Side-chain changes in a nanobody designed against RsfS

The target was RsfS, the bacterial ribosomal silencing factor, which keeps the large and small ribosomal subunits from joining. Its site comprised a largely hydrophobic face of strands, bordered by loops and short helical segments. Structures and outcomes alike were computed rather than measured, so every effect on binding below is a prediction.

Target sequence: MKEAKVRTGSAEADNAAISMECARSLDEKKAEGIVLLDLRRVNSYFDYFLIATGNSRVHCRSLARELQRVMIGKGVRSHNRPDYDSGWIVIDFGGLIVHIFTSETRDYYQLEKLWGDGDRLSY

Starting nanobody sequence: QVQLVESGGGLVQAGGSLRLSCAASGITFSDLVMGWYRQAPGKERELVAGINLDGSSTYYADSVKGRFTISRDNAKNTVYLQMNSLKPEDTAVYYCAALDVRGSWQMYWGQGTQVTVSS

Computed backbone of the complex, before any changes:
């Protein structure tokens, strides 16, 4: 099991604010079902999850690329190479993990139930 | 090549118990969030239970709370589903699933094991 310090990438206090800004950006771009989870109370590996639904794979890709642009402007690079053509796009920004689904894939996996004990944040 | 192999399914009378096992190979087991899904004929697949990397947090569907228990043995690379007080409504194919949360975020599936609960 990797150390929590390495897994989180950064312990900076601004991860909540950055995560809320990302959630607002998705809302402005018409993502649906936006859920922002603070996992720090119940999980030693992850800090924040941002989960959203796009209405098509093309919309999901657009949402994902928008968050990359926002985070580049903040000096934050993704730690993975996302599959932008997938019905489930994952972007690992370290302190924030973004999940962008089509509705079909979100319903199929029901992924967020596995972290349902996290605290939901307003944005 | 990641493999998930389920065992322990079968035919049981209502009120009985079964224990499903799922052995994983080809991947670091401690990197996996593990789950059990089920699908009955004519119904949508349903997440039944899930367990985090070290077993400290679990999820159960409302329909199975108090009757089913998920657990994991990381030394044996195995996840379990103890199913007690079985009902005919629990009849389904049960699938082991693994999600690699330390890198790829790929979901892996077993081939399924049939559970049939007779009344």
């Amino acid at each position: 099991m990797k150390e929590a310090k390495v897994r989180t990438g950064s312990a900076e206090a601004d991860n909540a604010a950055i995560s809320m800004e990302c959630a607002r950006s998705l809302d402005e771009k018409k993502a649906e079902g936006i859920v922002l989870l603070d996992l720090r109370r119940v999980n030693s590996y992850f800090d924040y999850f941002l989960i959203a639904t796009g209405n098509s794979r093309v919309h999901c890709r657009s949402l994902a690329r928008e968050l990359q642009r926002v985070m580049i402007g903040k000096g934050v690079r993704s730690h993975n190479r996302p599959d932008y053509d997938s019905g489930w796009i994952v972007i690992d920004f370290g302190g924030l993990i973004v999940h962008i689904f089509t509705s079909e894939t979100r319903d199929y996996y029901q992924l967020e139930k596995l972290w349902g004990d996290g605290d939901r944040l307003s944005y | 090549q990641v493999q998930l192999v389920e065992s322990g399914g079968g035919l049981v009378q209502a009120g009985g118990s079964l224990r499903l096992s799922c052995a994983a190979s080809g991947i670091t087991f401690s990197d996996l969030v593990m789950g059990w899904y089920r699908q009955a004929p004519g119904k949508e697949r349903e997440l039944v239970a899930g367990i985090n990397l070290d077993g400290s947090s679990t999820y159960y569907a409302d329909s199975v709370k108090g009757r089913f228990t998920i657990s994991r043995d990381n030394a044996k690379n195995t996840v379990y589903l103890q199913m007690n007080s079985l009902k005919p409504e629990d009849t389904a194919v049960y699938y082991c699933a693994a999600l690699d949360v330390r890198g790829s975020w790929q979901m892996y599936w077993g081939q399924g094991t049939q559970v049939t609960v007779s009344s």

Residues are numbered sequentially along each chain, without an antibody numbering scheme. At the start, the binder's CDR3 placed W105 against target F46, F49, V90, I97 and H99, while its framework met target Y108, Y109 and L114. Every change was made in the binder and compared with the baseline, the best design up to that point.

1. V33->I, S104->F and W105->F were strongly disfavored by the calculation. Binder I33 reached target L114, F104 found target N80 and D92, and F105 traded target I97 for W88. However, the pose shifted, and the framework lost its hydrogen bonds to target Y108 and Y109 and its packing on L114. Those losses may have outweighed the local gains.

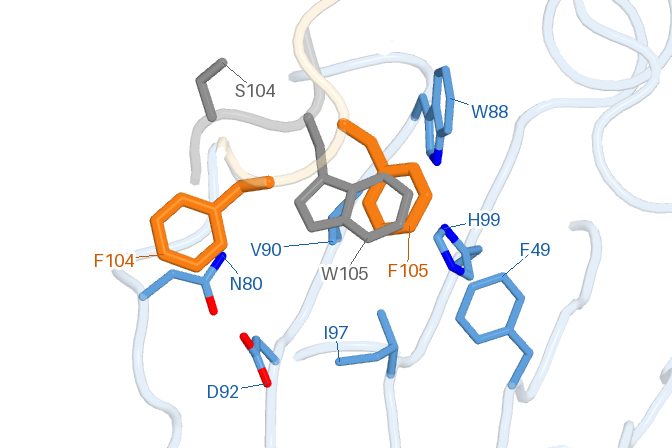
W105->F and S104->F near target F49, N80, W88, V90 and D92, with old side chains in gray, new ones in orange and target residues in blue. Only one of the repeated predictions is pictured each time, with dashes for its possible hydrogen bonds; the text counts only contacts that most of the models share.

2. For S57->L with L99->H, the predicted effect was strongly negative. Leucine could not keep the hydrogen bond from binder S57 to target D117. Binder H99 stayed against target W88 but lost W115, and this more polar side chain may have suited the aromatic surroundings poorly.

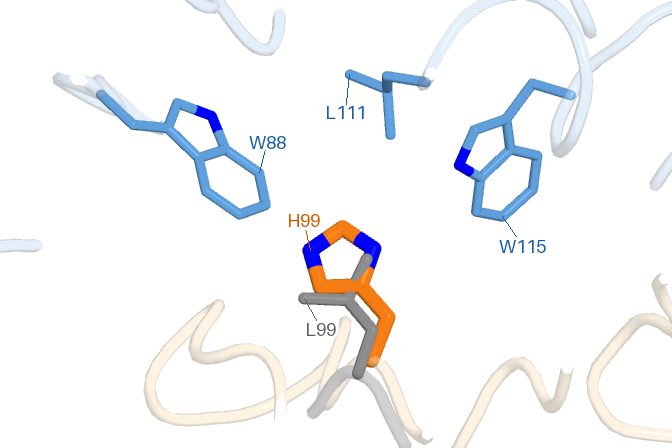
L99->H beside target W88, L111 and W115.

3. The calculation heavily disfavored L99->F with W105->F. Binder F99 exchanged target W115 for H99, while F105 kept target V90 and I97 and reached D92, but left F46, F49 and H99. Enlarging one side chain while shrinking the other apparently drew position 105 away from its aromatic partners.

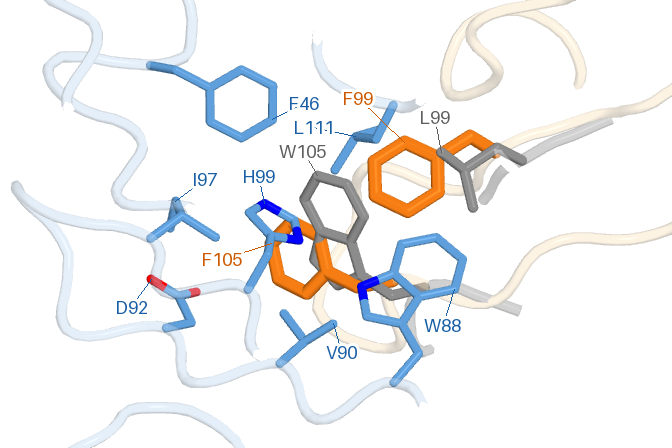
W105->F and L99->F among target F46, W88, V90, D92, I97 and H99.

4. L99->I, S104->F and M107->F were favored by the calculation, and this variant became the baseline. Binder F107 added target W88 to the Y109 contact that methionine had made, plausibly because a flat ring suited these aromatic neighbors. Binder I99 only grazed the target, and F104 had no persistent partner. Binder W109 gained a hydrogen bond to target Y108, and binder R102 left the like-charged target K2. No single change could be credited.

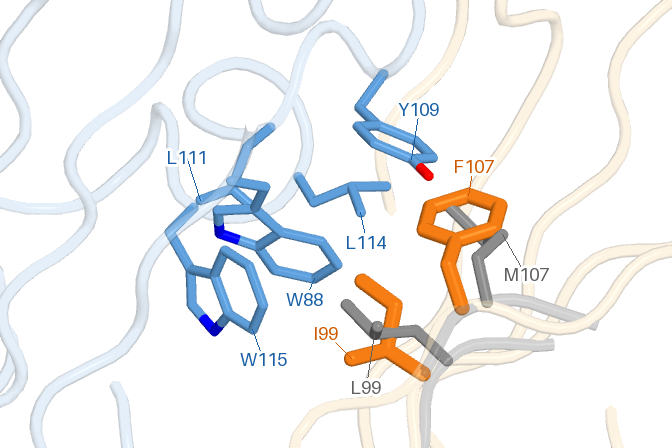
L99->I and M107->F with target W88, Y109, L111, L114 and W115.

5. Y59->P with F107->W had a negative predicted effect. Binder position 59 moved from target K113 to L114, and W107 added target L114 to its existing partners. The extra packing brought no net benefit, perhaps because proline removed the aromatic ring from K113 and constrained the binder's backbone.

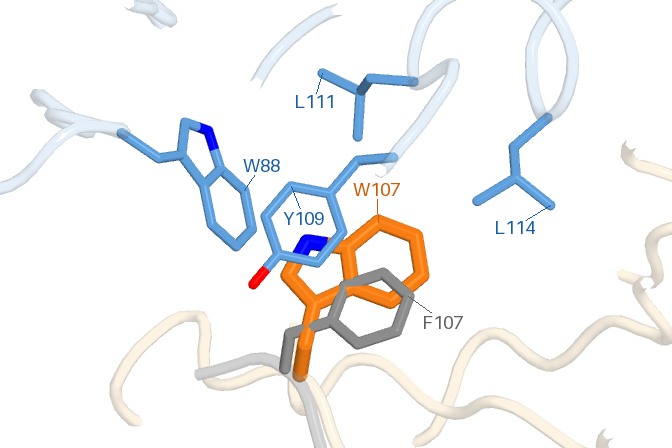
F107->W near target W88, Y109, L111 and L114.

6. L53->R with F107->Y was disfavored. Both residues kept their partners: target Y45 for binder R53, and target W88 and Y109 for binder Y107. Binder R102 gained a hydrogen bond to target Y45, while binder W109 lost its bond to target Y108. Added polarity against aromatic surfaces may have been costly, but the contacts gave no clear explanation.

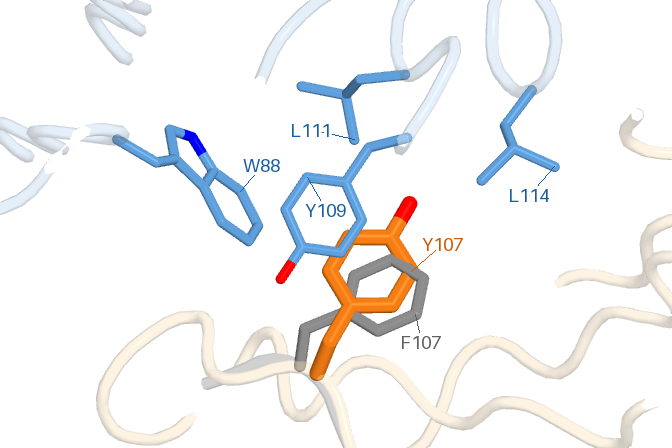
F107->Y beside target W88, Y109, L111 and L114.

7. The predicted effect of V33->I with G50->Y was positive, and both entered the baseline. Binder G50 had scarcely reached target L114; tyrosine packed against it and formed a hydrogen bond to the backbone of target Y109, which binder Y37 had previously bonded. Binder I33 covered target L114 as well as W115. Filling the space beside glycine appeared to outweigh losing the contacts of binder L47 with target L114 and binder S57 with target D117.

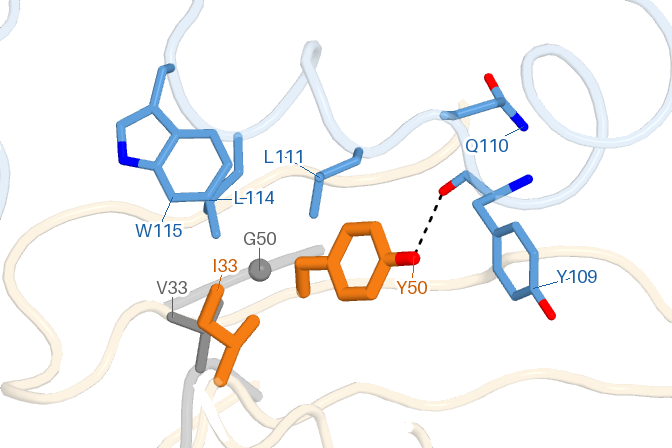
V33->I and G50->Y against target Y109, Q110, L114 and W115.

8. Y50->F with V101->I was strongly disfavored. Binder F50 still packed on target L114 but, lacking a hydroxyl, lost the bond to the target Y109 backbone, which returned to binder Y37. Binder I101 met target F46 as valine had. The missing hydroxyl was the most visible explanation, although the extra bulk at 101 could have contributed.

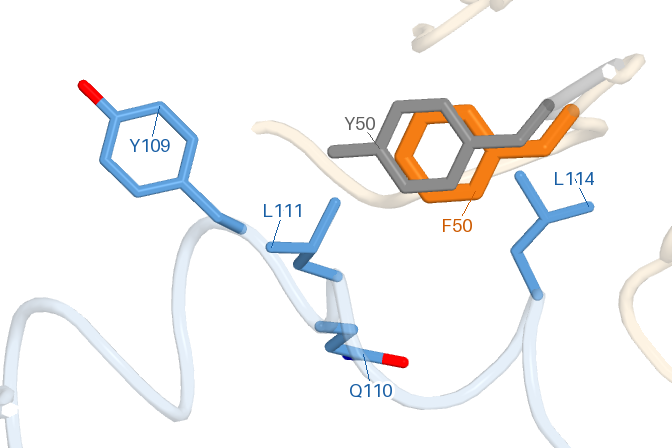
Y50->F near target Y109, Q110, L111 and L114.

9. Together, N52->G, L53->Y and R102->Y gave a negative predicted effect. Binder Y53 added a hydrogen bond to target N43, and Y102 gained packing on target Y45. Glycine at 52, however, gave up most of the contact with target L114. That loss, or a more flexible CDR2, may have outweighed the gains along the target loop.

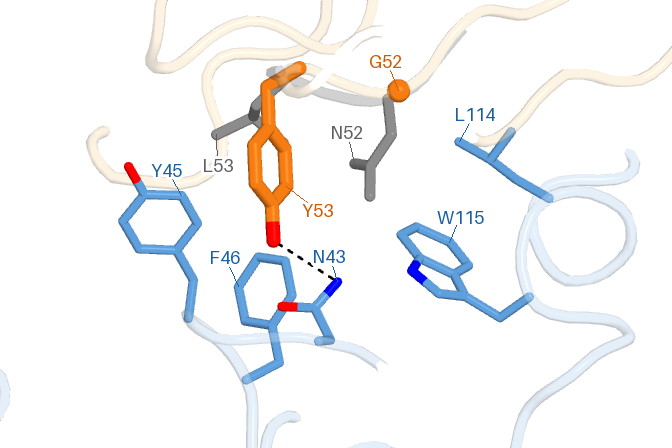
L53->Y and N52->G with target N43, Y45, F46 and L114.

10. The calculation strongly disfavored Y50->N, W105->I and F107->L. No reliable bound arrangement emerged, so new contacts could not be assigned. The variant removed aromatic rings that had rested on target L114, the strand face and Y109, and the smaller replacements probably left too little complementary surface.

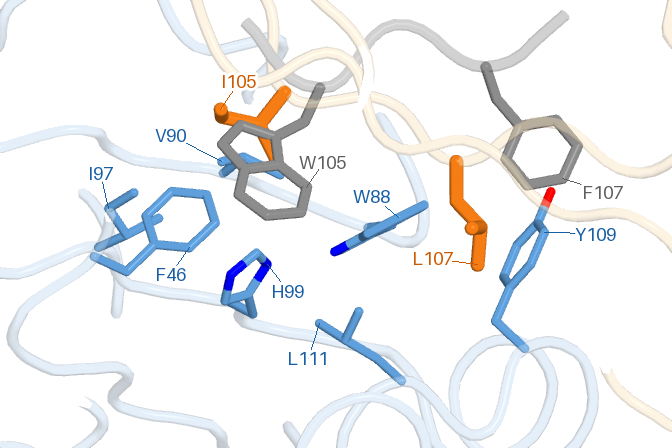
W105->I and F107->L shown with target F46, W88, V90, I97, H99 and Y109.

11. I33->V with L53->F was essentially neutral in the calculation, and the baseline was kept. Binder V33 retained target L114 and W115, while F53 kept target Y45 but lost F46. Unless the changes offset each other, both positions tolerated these hydrophobic alternatives, suggesting that Y50 had supplied most of the gain in variant 7.

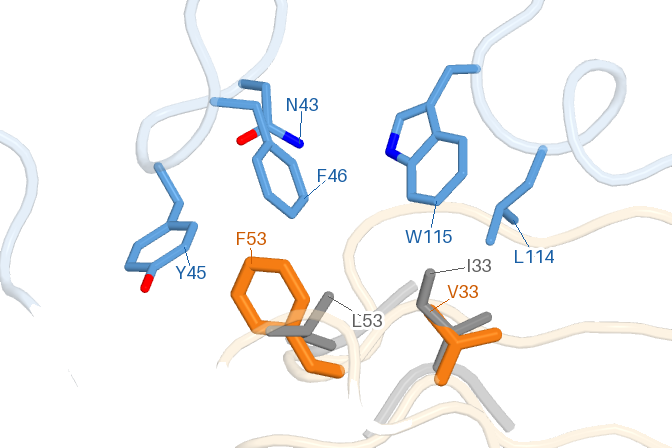
I33->V and L53->F near target Y45, F46, L114 and W115.

12. Pairing L53->F with Y59->W produced a large negative predicted effect. Binder F53 still met target Y45 and F46, and W59 still met target K113, so the contacts did not explain the result. Because F53 had been tolerated in variant 11, the bulkier tryptophan was the likelier cause.

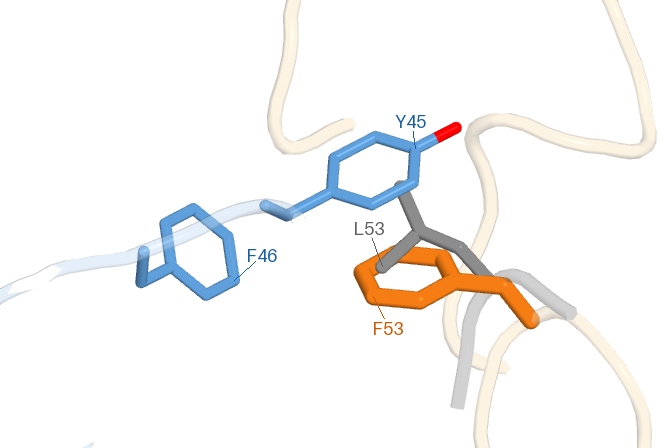
L53->F beside target Y45 and F46.

13. L53->T, I99->L and W105->F were disfavored by the calculation. The short, polar binder T53 lost target F46 and only brushed Y45. Binder L99 kept target W88, while F105 held most of the tryptophan's partners but lost target I97 and W115. Thinner hydrophobic coverage at either 53 or 105 could have been responsible.

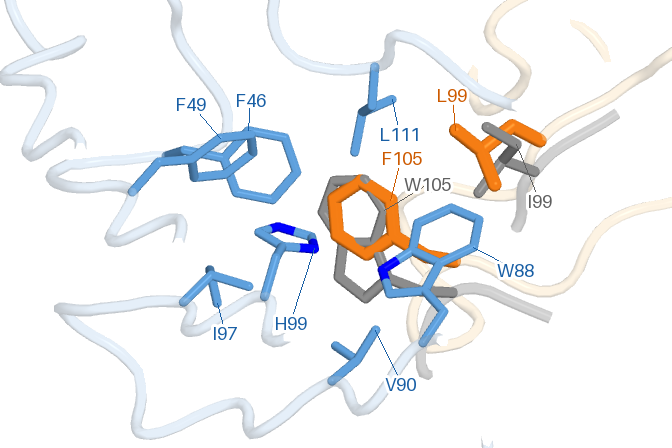
W105->F and I99->L among target F46, F49, W88, V90, I97 and H99.

14. For I51->L, F104->L and W105->Y, the predicted effect was strongly negative. Binder position 51 remained marginal to the interface. The baseline's F104 had by now settled against target H79 and N80, but leucine retained only N80. Binder Y105 lost target F49, W88, L111 and W115, suggesting that its hydroxyl was hard to accommodate on this hydrophobic face.

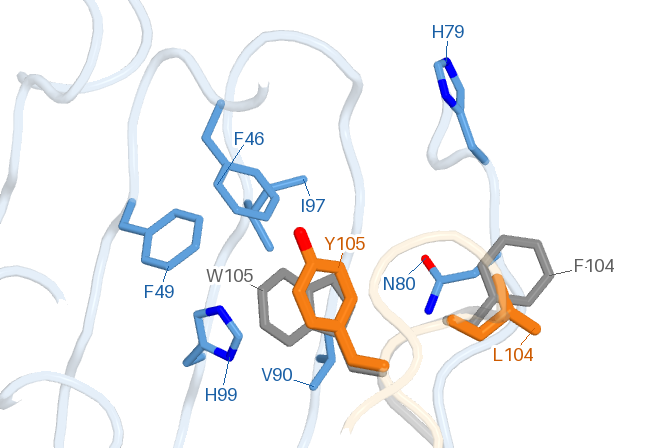
W105->Y and F104->L near target F46, F49, H79, N80, V90 and I97.

15. L32->A with W105->F was favored, giving a new baseline. Neither residue at binder position 32 made a lasting target contact. Binder F105 kept all the tryptophan's partners except target W115, and F104 gained target D92, although binder L53 lost target F46 and binder F107 lost target W88. Phenylalanine at 105 had appeared in disfavored variants 1, 3 and 13, so its value probably depended on the other residues. Alanine may have helped indirectly by altering loop packing, but it was never tested alone.

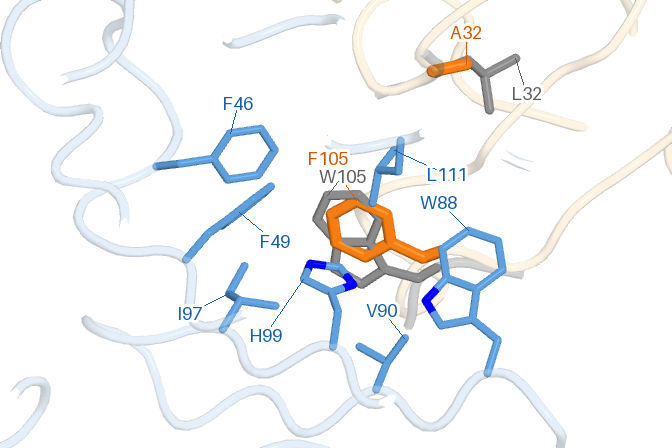
W105->F and L32->A with target F46, F49, W88, V90, I97, H99 and L111.

16. S30->P, V101->T and F107->W were heavily disfavored by the calculation. Binder P30 lost the serine's slight contact with target Y45, T101 remained against target F46, and W107 regained target W88. A stiffened CDR1 or a hydroxyl beside F46 might have been costly. As in variant 5, a broader contact surface at 107 did not rescue the variant.

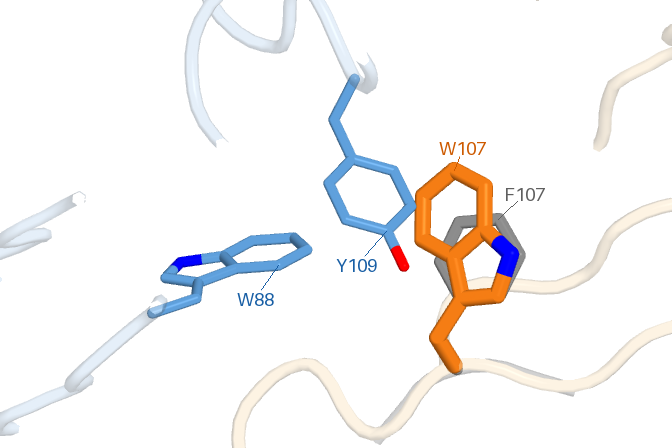
F107->W beside target W88 and Y109.

Variant 15 was the best overall, strongly favored over the start and with a confidently predicted interface. It carried L32->A, V33->I, G50->Y, L99->I, S104->F, W105->F and M107->F.

Final nanobody sequence: QVQLVESGGGLVQAGGSLRLSCAASGITFSDAIMGWYRQAPGKERELVAYINLDGSSTYYADSVKGRFTISRDNAKNTVYLQMNSLKPEDTAVYYCAAIDVRGFFQFYWGQGTQVTVSS

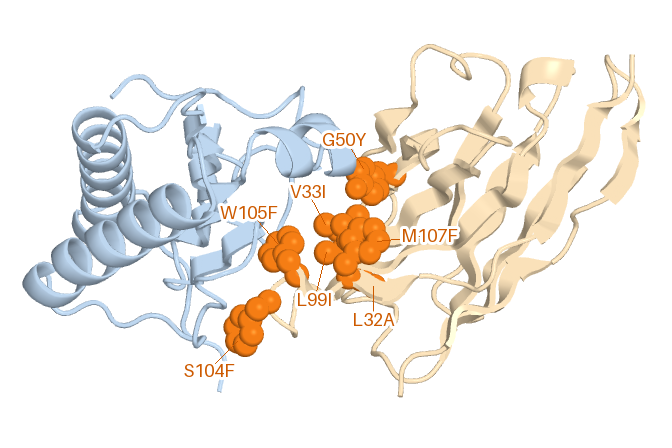
The final complex, with the target in pale blue, the binder in pale orange and side chains that differ from the start as orange spheres.

The predictions favored a binder that covered this site with well-fitted hydrophobic side chains. At the center, binder position 105 suited a nonpolar aromatic ring, phenylalanine in the final context, against target F46, F49, W88, V90, I97, H99 and L111. Around it, the favored arrangement placed binder F104 on target H79, N80 and D92, binder F107 on target Y109, and the compact binder I99 and V101 on target W88 and F46, respectively.

Toward the target's helical side, the predictions favored tyrosine at binder position 50, which both packed on target L114 and bonded to the target Y109 backbone. Isoleucine or valine at binder 33 covered target L114 and W115, supported by binder N52 on target L114, binder Y59 on target K113, and framework Y37 and W109 on target Y108. Target Y45 accepted leucine or phenylalanine at binder 53, along with a hydrogen bond from binder D31.

The calculations argued against removing the hydroxyl at binder 50, replacing the aromatic rings with smaller side chains, adding polarity at 53, 99, 101, 105 or 107, introducing proline at 30 or 59, and using tryptophan at 59 or 107. Because these changes were tested in combination, each caution remains an inference.